Side-chain swaps in a minibinder against lipid A deacylase

The target is a bacterial lipid A deacylase: MRKLFFLFLSLCSTTAFSYQHGATLSYVIFPKDPTNLHGIRAAYWFQPESWIWKSAQIYIDTSAGHWWITSNSPNHSLNSIAVAPVLRYYLQKVPTISPYVEFSIGPSYLSRTRIDGRNLGMHFAFQDQLGIGMTYGKEERFYSSISVLHYSNGSLCRWNAGITVPIMLNLGYKFN

The starting design is a 67-residue minibinder: DEKTSQKFSEFQFKLFFLFIKLIKVLPKISDDDDDDKEKEKAKKILKELIKLFKKFAKAYLKEILRN

A model of the two together, with the target as the first chain:
Amino acid sequence: MRKLFFLFLSLCSTTAFSYQHGATLSYVIFPKDPTNLHGIRAAYWFQPESWIWKSAQIYIDTSAGHWWITSNSPNHSLNSIAVAPVLRYYLQKVPTISPYVEFSIGPSYLSRTRIDGRNLGMHFAFQDQLGIGMTYGKEERFYSSISVLHYSNGSLCRWNAGITVPIMLNLGYKFN
Amino acid sequence: DEKTSQKFSEFQFKLFFLFIKLIKVLPKISDDDDDDKEKEKAKKILKELIKLFKKFAKAYLKEILRN
Repeated sequence: MRKLFFLFLSLCSTTAFSYQHGATLSYVIFPKDPTNLHGIRAAYWFQPESWIWKSAQIYIDTSAGHWWITSNSPNHSLNSIAVAPVLRYYLQKVPTISPYVEFSIGPSYLSRTRIDGRNLGMHFAFQDQLGIGMTYGKEERFYSSISVLHYSNGSLCRWNAGITVPIMLNLGYKFN
Repeated sequence: DEKTSQKFSEFQFKLFFLFIKLIKVLPKISDDDDDDKEKEKAKKILKELIKLFKKFAKAYLKEILRN
């Protein structure tokens, strides 16, 4: 077990040199009726350097989220995990502040198939993201954005009410 | 919300597969070789991806603003 743990750490270190990577923390800033949904989300992302072309770049976002509503419903909360490609497109690259847009669609797993009377149909859902933000400083280390998220199962199930997350605030850091 | 999710279903699959196609092409154009075919392929995929995301974003924002 100890030797497998060190082998795992060595492989992770080697992978880190091949990629840029970072983390993002997010929470809902404007919950809205009818669901009045709240949530927090944590993500780890990685980006092969070969996935950059001019102003466009793609990274892989891996995330876990917790979502809840303020109600007496027995289905008032659920968790998500997701792995999704994200396209970031820089509108302008300036050494101090670089504004960008992002969009993403990828697979996710929802811990429940219902929330507040909504029938999500199945545990699988696409996680859809649309956002605007900016990076600060050189090498684009700090960044902040606002985004909207949607979860629905792509009509793989006849019940597909979905979850719409109106606005999240995202704050993050690139490690390398 | 059911109607909105059903309208998105074909876009979600198509957009996801376009992402996968773009990921496959991007490493091929990152060197400075004169492979204009791979660059044109990437431009077409990116153009279609942006076009579909614009349509998706309009529907998304309409859903959010409806409330």

All the structures and binding effects described here come from computation, and none has been observed in an experiment.

Round 1 makes two swaps in the starting design, F13G and I64G, and the variant ranks far lower. In the binder's first helix, Phe13 lies against the target's Phe126, Gly154 and Leu156, while Ile64 in the second helix meets the target's Val148. Neither glycine keeps a steady contact. Glycine removes nonpolar surface and also tends to destabilize helices, so either effect could contribute, and the cost cannot be divided between the two positions.

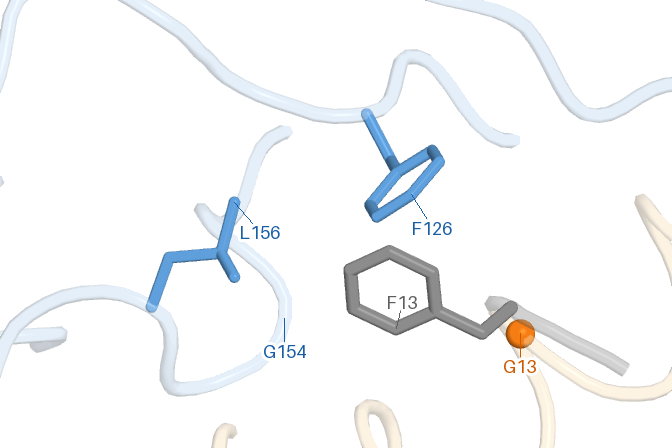
The F13G swap beside target residues Phe126, Gly154 and Leu156, with the old side chain in gray, the new one in orange and the target's residues in blue. Throughout, dashed lines are the polar contacts of just the one model drawn; the text follows the consensus of the predictions, so the two can differ.

Round 2 tries F16N, which the calculation strongly disfavors. The binder's Phe16 covers a patch formed by the target's Pro85, Ile105, Gly106, Pro107 and Phe126. With asparagine there, the binder can no longer be placed reliably on the target. A small polar amide is probably a poor substitute for a broad ring on such a nonpolar surface.

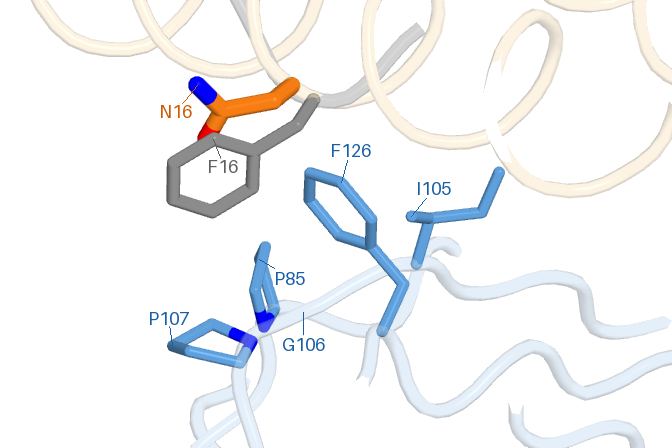
The F16N variant laid onto the earlier design's pose, with target residues Pro85, Ile105, Gly106, Pro107 and Phe126.

In round 3, I23K ranks about the same as the starting design, which remains the running best. The binder's Ile23 touches the target's Trp51 and Ile58, and lysine keeps only Trp51. Lysine has a long hydrocarbon stem that can rest on an aromatic ring while its charged tip stays exposed, which may explain why it is tolerated.

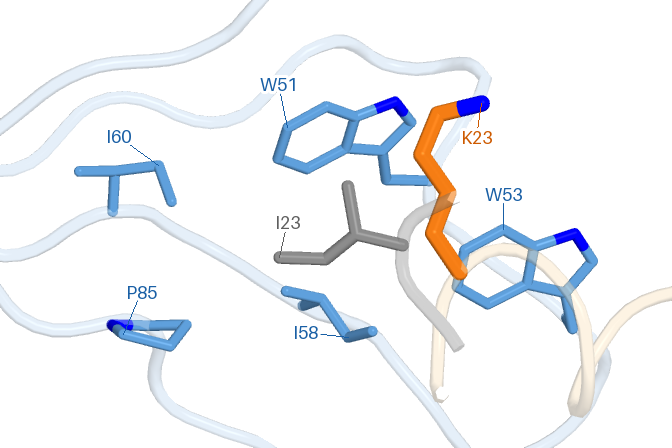
The I23K swap among target residues Trp51, Trp53, Ile58, Ile60 and Pro85.

Round 4 brings F56K, predicted to be harmless but no improvement, so it is not kept. The binder's Phe56 sits against the target's Asp128, and lysine holds that contact while adding a salt bridge to it. The new attraction may be offset by the loss of the ring and the cost of drawing water away from two charged groups. A new salt bridge does not automatically raise a design's rank.

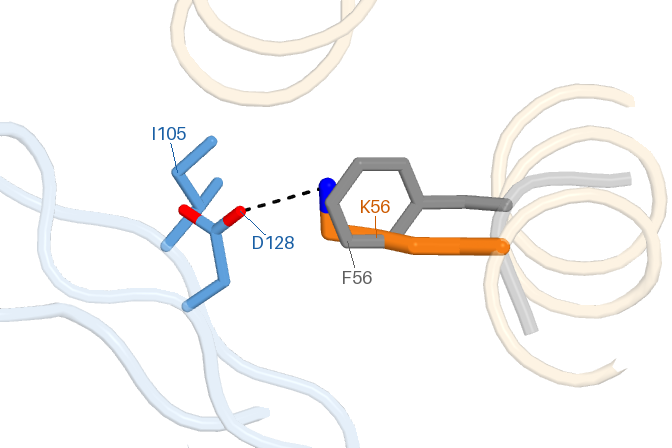
The F56K swap next to target residues Ile105 and Asp128.

E2F and L46V come together in round 5, and the pair ranks lower. The binder's Glu2 hydrogen bonds to the backbone of Asn160 and Ala161 in a target loop. A phenylalanine side chain cannot make such bonds, and it only grazes the target's Arg118 and Ala161. Nearby, the binder's Ser5 loses its hold on the loop, although Thr4 gains one. The binder's Leu46 has faint contact with the target's Trp53, Ala56 and Leu87, which the shorter valine gives up. Either swap could be responsible.

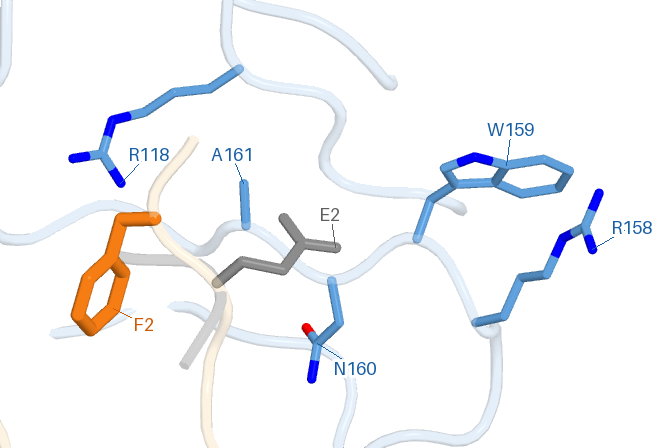
The E2F swap with target residues Arg118, Arg158, Trp159, Asn160 and Ala161.

Round 6 combines Q12L with I23Y and is predicted to be very harmful. The binder's Gln12 lies against the target's Ile105, Phe126 and Asp128 and hydrogen bonds to Asp128 and Ser152. Leucine lacks the amide for those bonds, and tyrosine adds bulk where Ile23 meets the target's Trp51 and Ile58. No trustworthy arrangement of the complex emerges, so there are no new contacts to show which swap matters more.

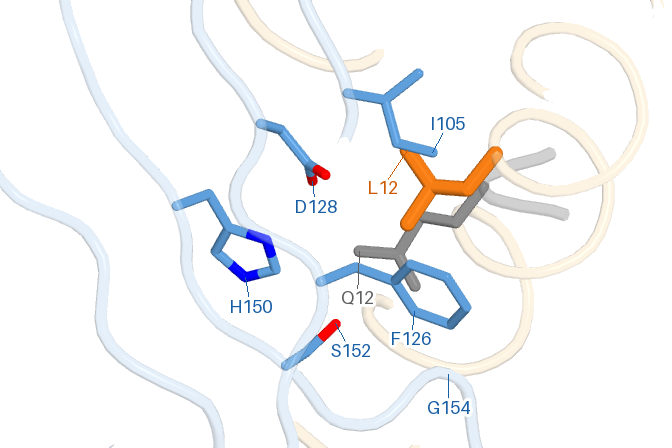
The Q12L swap with target residues Ile105, Phe126, Asp128 and Ser152.

Round 7 tries L26F, and the design ranks higher. The binder's Leu26 touches the target's Trp51, Trp53 and Ile58. Phenylalanine keeps these partners and also reaches Ile52 and Ala56, which suggests that a larger, flat side chain fills this tryptophan-lined site more completely. Elsewhere, the binder's Phe19 gains the target's Ile105 as the binder's Phe53 loses it. L26F is carried forward in the new running best.

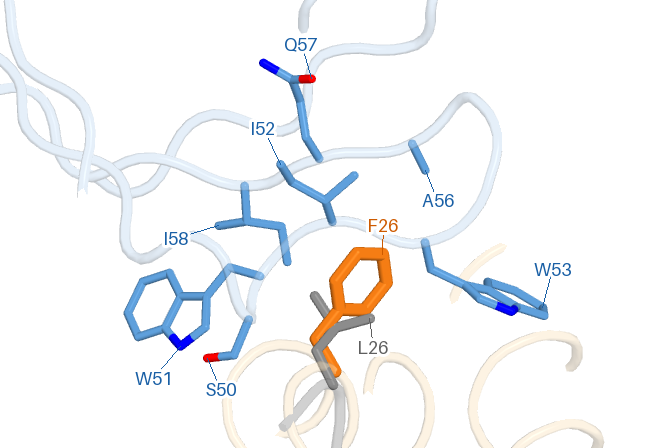
The L26F swap amid target residues Trp51, Ile52, Trp53, Ala56 and Ile58.

The swap in round 8 is K39N, which is disfavored by the calculation. In the running best, the binder's Lys39 rests on the target's Trp53, whereas asparagine hardly reaches it. Length is the likely reason, since lysine can stretch along an indole ring in a way that a short amide cannot.

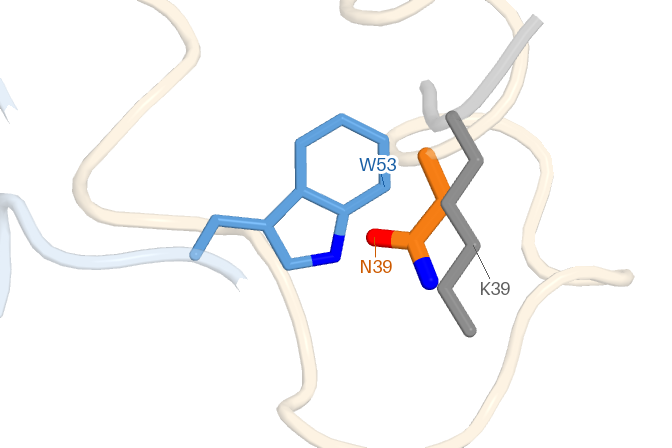
The K39N swap beside the target's Trp53.

Round 9 pairs S5D with I29L and ranks below the running best. The binder's Ser5 hydrogen bonds to the backbone of the target's Asn160 and Ala161, while aspartate merely touches Ala161. At binder position 29, leucine keeps the contact that isoleucine makes with the target's Trp53 and adds a backbone hydrogen bond. The lost loop bonds are a plausible cause, because a charged aspartate side chain cannot donate a hydrogen bond as serine does, but neither swap is tested alone.

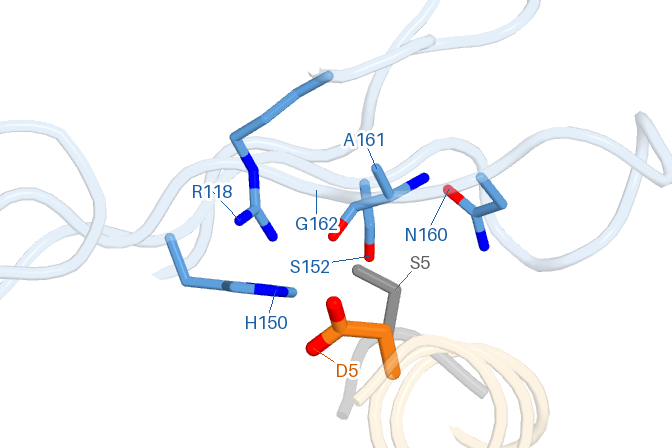
The S5D swap with target residues His150, Ser152, Asn160 and Ala161.

With F13W and F53A in round 10, the ranking is essentially unchanged, and neither swap is kept. Tryptophan at binder position 13 covers the target's Phe126, Gly154 and Leu156 as phenylalanine does, and adds a hydrogen bond to the Gly154 backbone. Alanine at position 53 still touches the target's Phe103 but lets go of Ser104. Both swaps might be neutral, or a gain at one might hide a loss at the other.

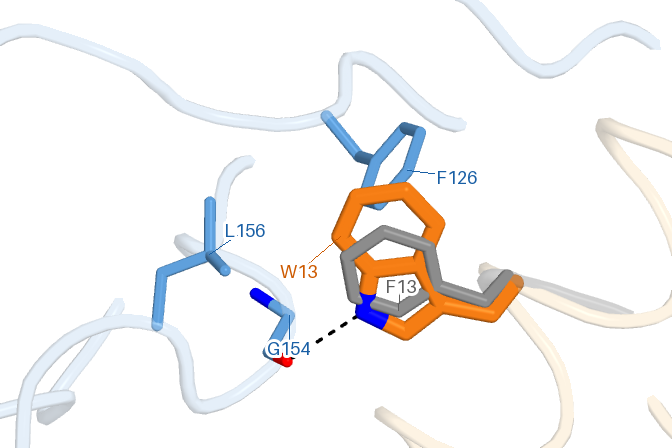
The F13W swap against target residues Phe126, Gly154 and Leu156.

Round 11 tests F8H, which is predicted to be harmful. The binder's Phe8 leans on the target's His150, and histidine in its place finds no lasting partner. The binder's Gln6 picks up hydrogen bonds to the target's Arg158 and Asn160, evidently without making up the difference. Histidine is aromatic too, but it may be too small or too polar to hold this contact.

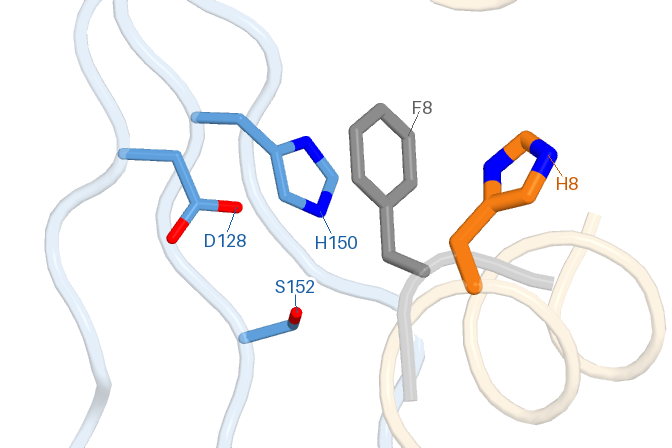
The F8H swap near target residues Asp128, His150 and Ser152.

In round 12, P27M and I64L together rank level with the running best and are not adopted. Methionine at binder position 27 touches the target's Trp51, just as proline does. At position 64, a glancing contact with the target's Asp33, Pro34 and Thr164 gives way to an equally faint one with Lys32. So little change at the interface fits the unchanged rank.

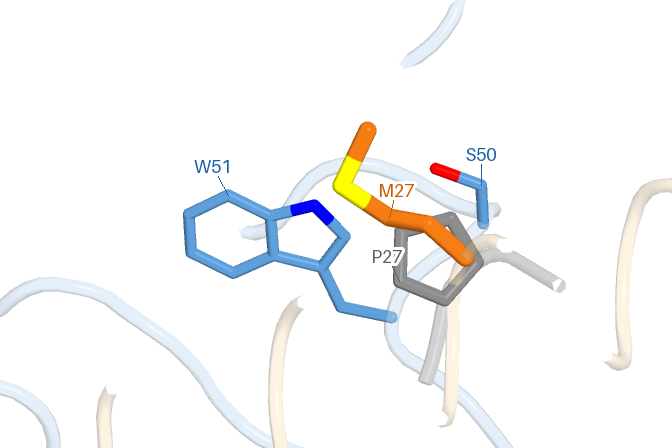
The P27M swap beside target residues Ser50 and Trp51.

Round 13 makes the swap L22F, and the design ranks lower. The binder's Leu22 touches both Ile58 and Leu87 of the target, but phenylalanine keeps only Ile58. One helical turn away, the binder's Phe19 also loses the target's Ser104 and Ile105. The rigid ring may fit poorly and displace its neighbor. The same exchange is favored at position 26, so the value of extra bulk depends on the site.

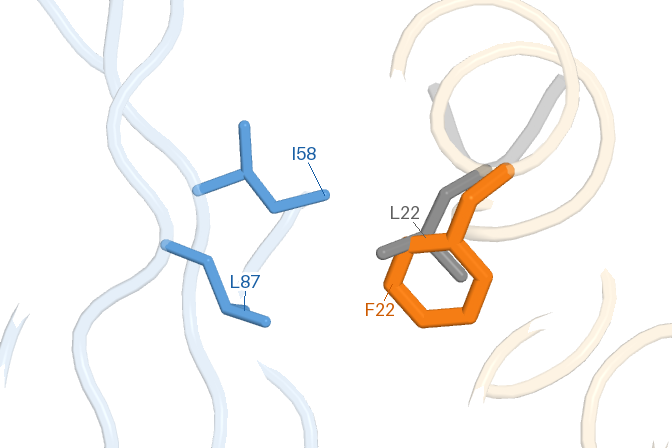
The L22F swap with target residues Ile58 and Leu87.

F16E, in round 14, ranks far lower. In the running best, the binder's Phe16 lies over the target's Ile105, Gly106, Pro107 and Phe126, and with glutamate the calculation finds no dependable placement for the binder. None of those target residues offers a positive charge to balance a carboxylate. Taken with F16N, this suggests that the patch needs a large nonpolar partner.

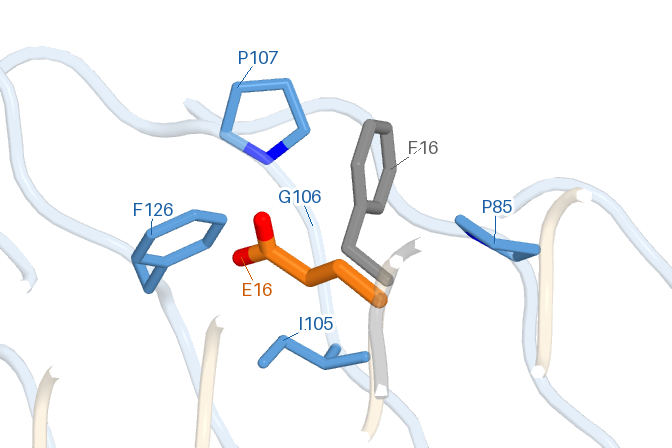
The F16E variant laid onto the earlier design's pose, with target residues Pro85, Ile105, Gly106, Pro107 and Phe126.

Round 15 joins P27T with F56W, and the calculation favors the pair. At binder position 27, threonine replaces proline's nonpolar contact with the target's Trp51 by a hydrogen bond. At position 56, tryptophan keeps phenylalanine's contacts with the target's Asp128, Leu130 and Val148 and adds a hydrogen bond to Asp128. An indole plausibly suits this mixed surface, offering a ring to the nonpolar residues and an NH to the acid, whereas the lysine tried earlier has no ring. Neither swap is isolated, so the credit belongs to the pair, and both join L26F in the running best.

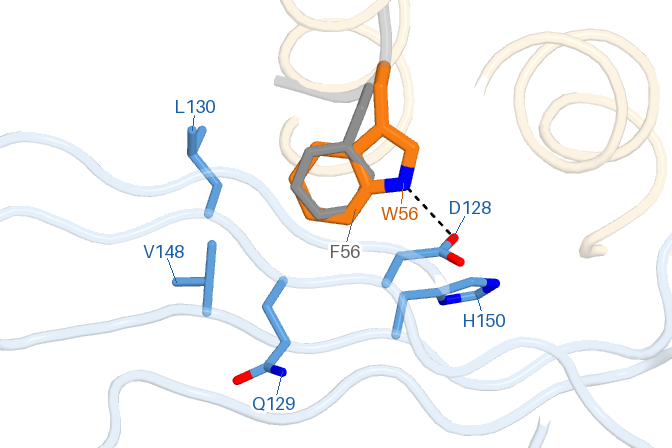
The F56W swap among target residues Asp128, Gln129, Leu130, Val148 and His150.

Round 16 returns to F13W, now alone, and it is predicted to be neutral. As before, the binder's Trp13 retains the contacts with the target's Phe126, Gly154 and Leu156 and hydrogen bonds to the Gly154 backbone. Phenylalanine apparently supplies what this site needs already, and it stays in the running best.

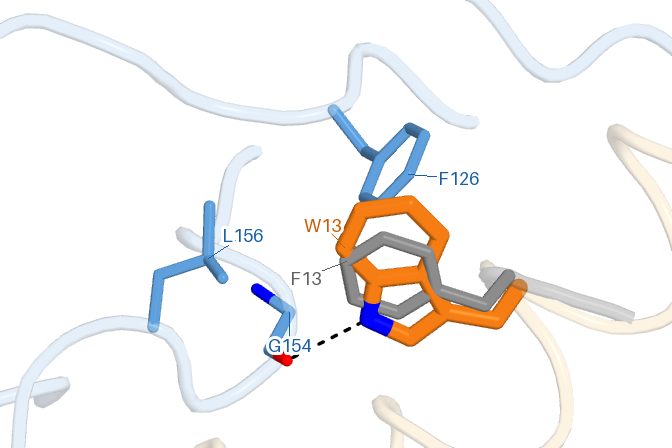
The F13W swap with the target's Phe126, Gly154 and Leu156.

Round 17 takes Q12L by itself, and the variant ranks lower. Leucine preserves the contacts of the binder's Gln12 with the target's Ile105 and Phe126, but forfeits its hydrogen bonds to Asp128, Ser152 and the Gly154 backbone. This points to the amide as a useful part of the side chain. The drop is milder than in round 6, hinting that I23Y adds a cost there, although the two rounds start from different designs.

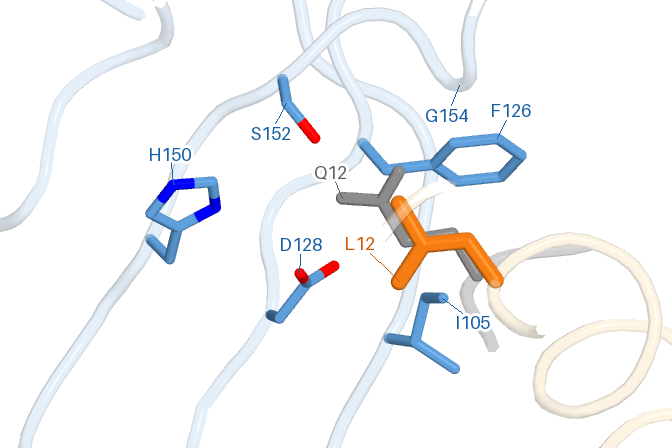
The Q12L swap amid target residues Ile105, Phe126, Asp128, Ser152 and Gly154.

Round 18 combines F19W with F26L, and the result is strongly disfavored. The binder's Phe19 spans the target's Pro85, Val86 and Leu87 on one strand and Phe103, Ser104 and Ile105 on another. Tryptophan keeps the first group and gains Ile58, but leaves the second. Leucine at binder position 26 holds the target's Trp51 and Trp53 while losing Ala56 and Ile58. The whole binder shifts, and its Glu2 loses hydrogen bonds to the target's Trp159 and Asn160. Undoing L26F probably explains part of the drop, and the larger ring at position 19 may explain more, but their shares are unknown.

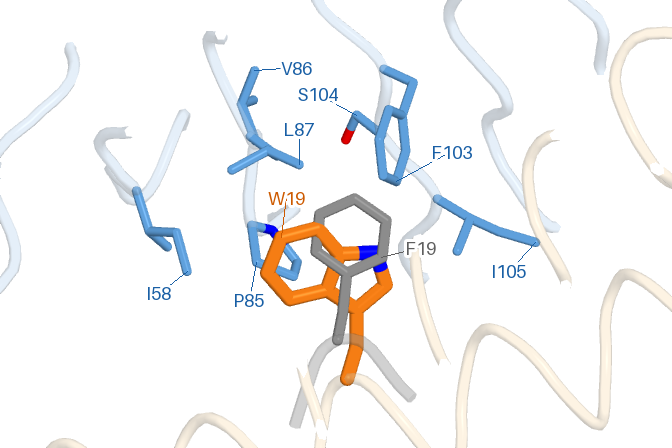
The F19W swap with target residues Ile58, Pro85, Leu87, Phe103 and Ile105.

The best design overall is the one from round 15, which carries L26F, P27T and F56W. It ranks higher than the starting design, and its interface is predicted with confidence.

Its sequence is: DEKTSQKFSEFQFKLFFLFIKLIKVFTKISDDDDDDKEKEKAKKILKELIKLFKKWAKAYLKEILRN

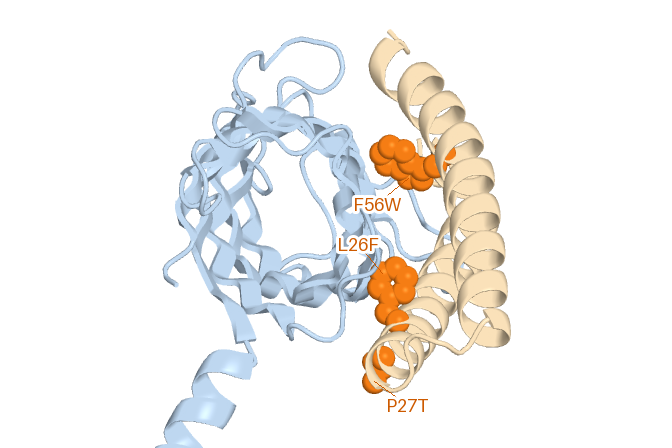
The whole final complex, with the target in pale blue, the binder in pale orange and the side chains that differ from the start as orange spheres.

Against this target, the predictions favor a binder whose first helix lays nonpolar side chains across the target's strands. Binder position 16 has the clearest case for a large nonpolar ring, over the target's Ile105 and Phe126. Phenylalanine is also preferred to histidine at position 8, and position 13 accepts phenylalanine or tryptophan. Phe19 bridges neighboring target strands and looks worth keeping, though it is changed only in a pair. Around the target's Trp51, Trp53 and Ile58, the favored binder residues are leucine at 22, phenylalanine at 26 and the long lysine at 39, while position 23 tolerates lysine.

Where the target is polar, the predictions favor matching hydrogen-bond partners. The binder's Gln12 meets the target's Asp128 and Ser152, and on the weaker evidence of paired swaps, its Glu2 and Ser5 suit the target's Asn160 loop. The binder's Thr27 and Trp56 are favored together, bonding to the target's Trp51 and Asp128 respectively, yet an added polar contact alone does not assure a higher rank. The binder changes to avoid are a polar or acidic side chain at 16, loss of the amide at 12, a ring at 22, a short side chain at 39, and glycines at 13 and 64 together.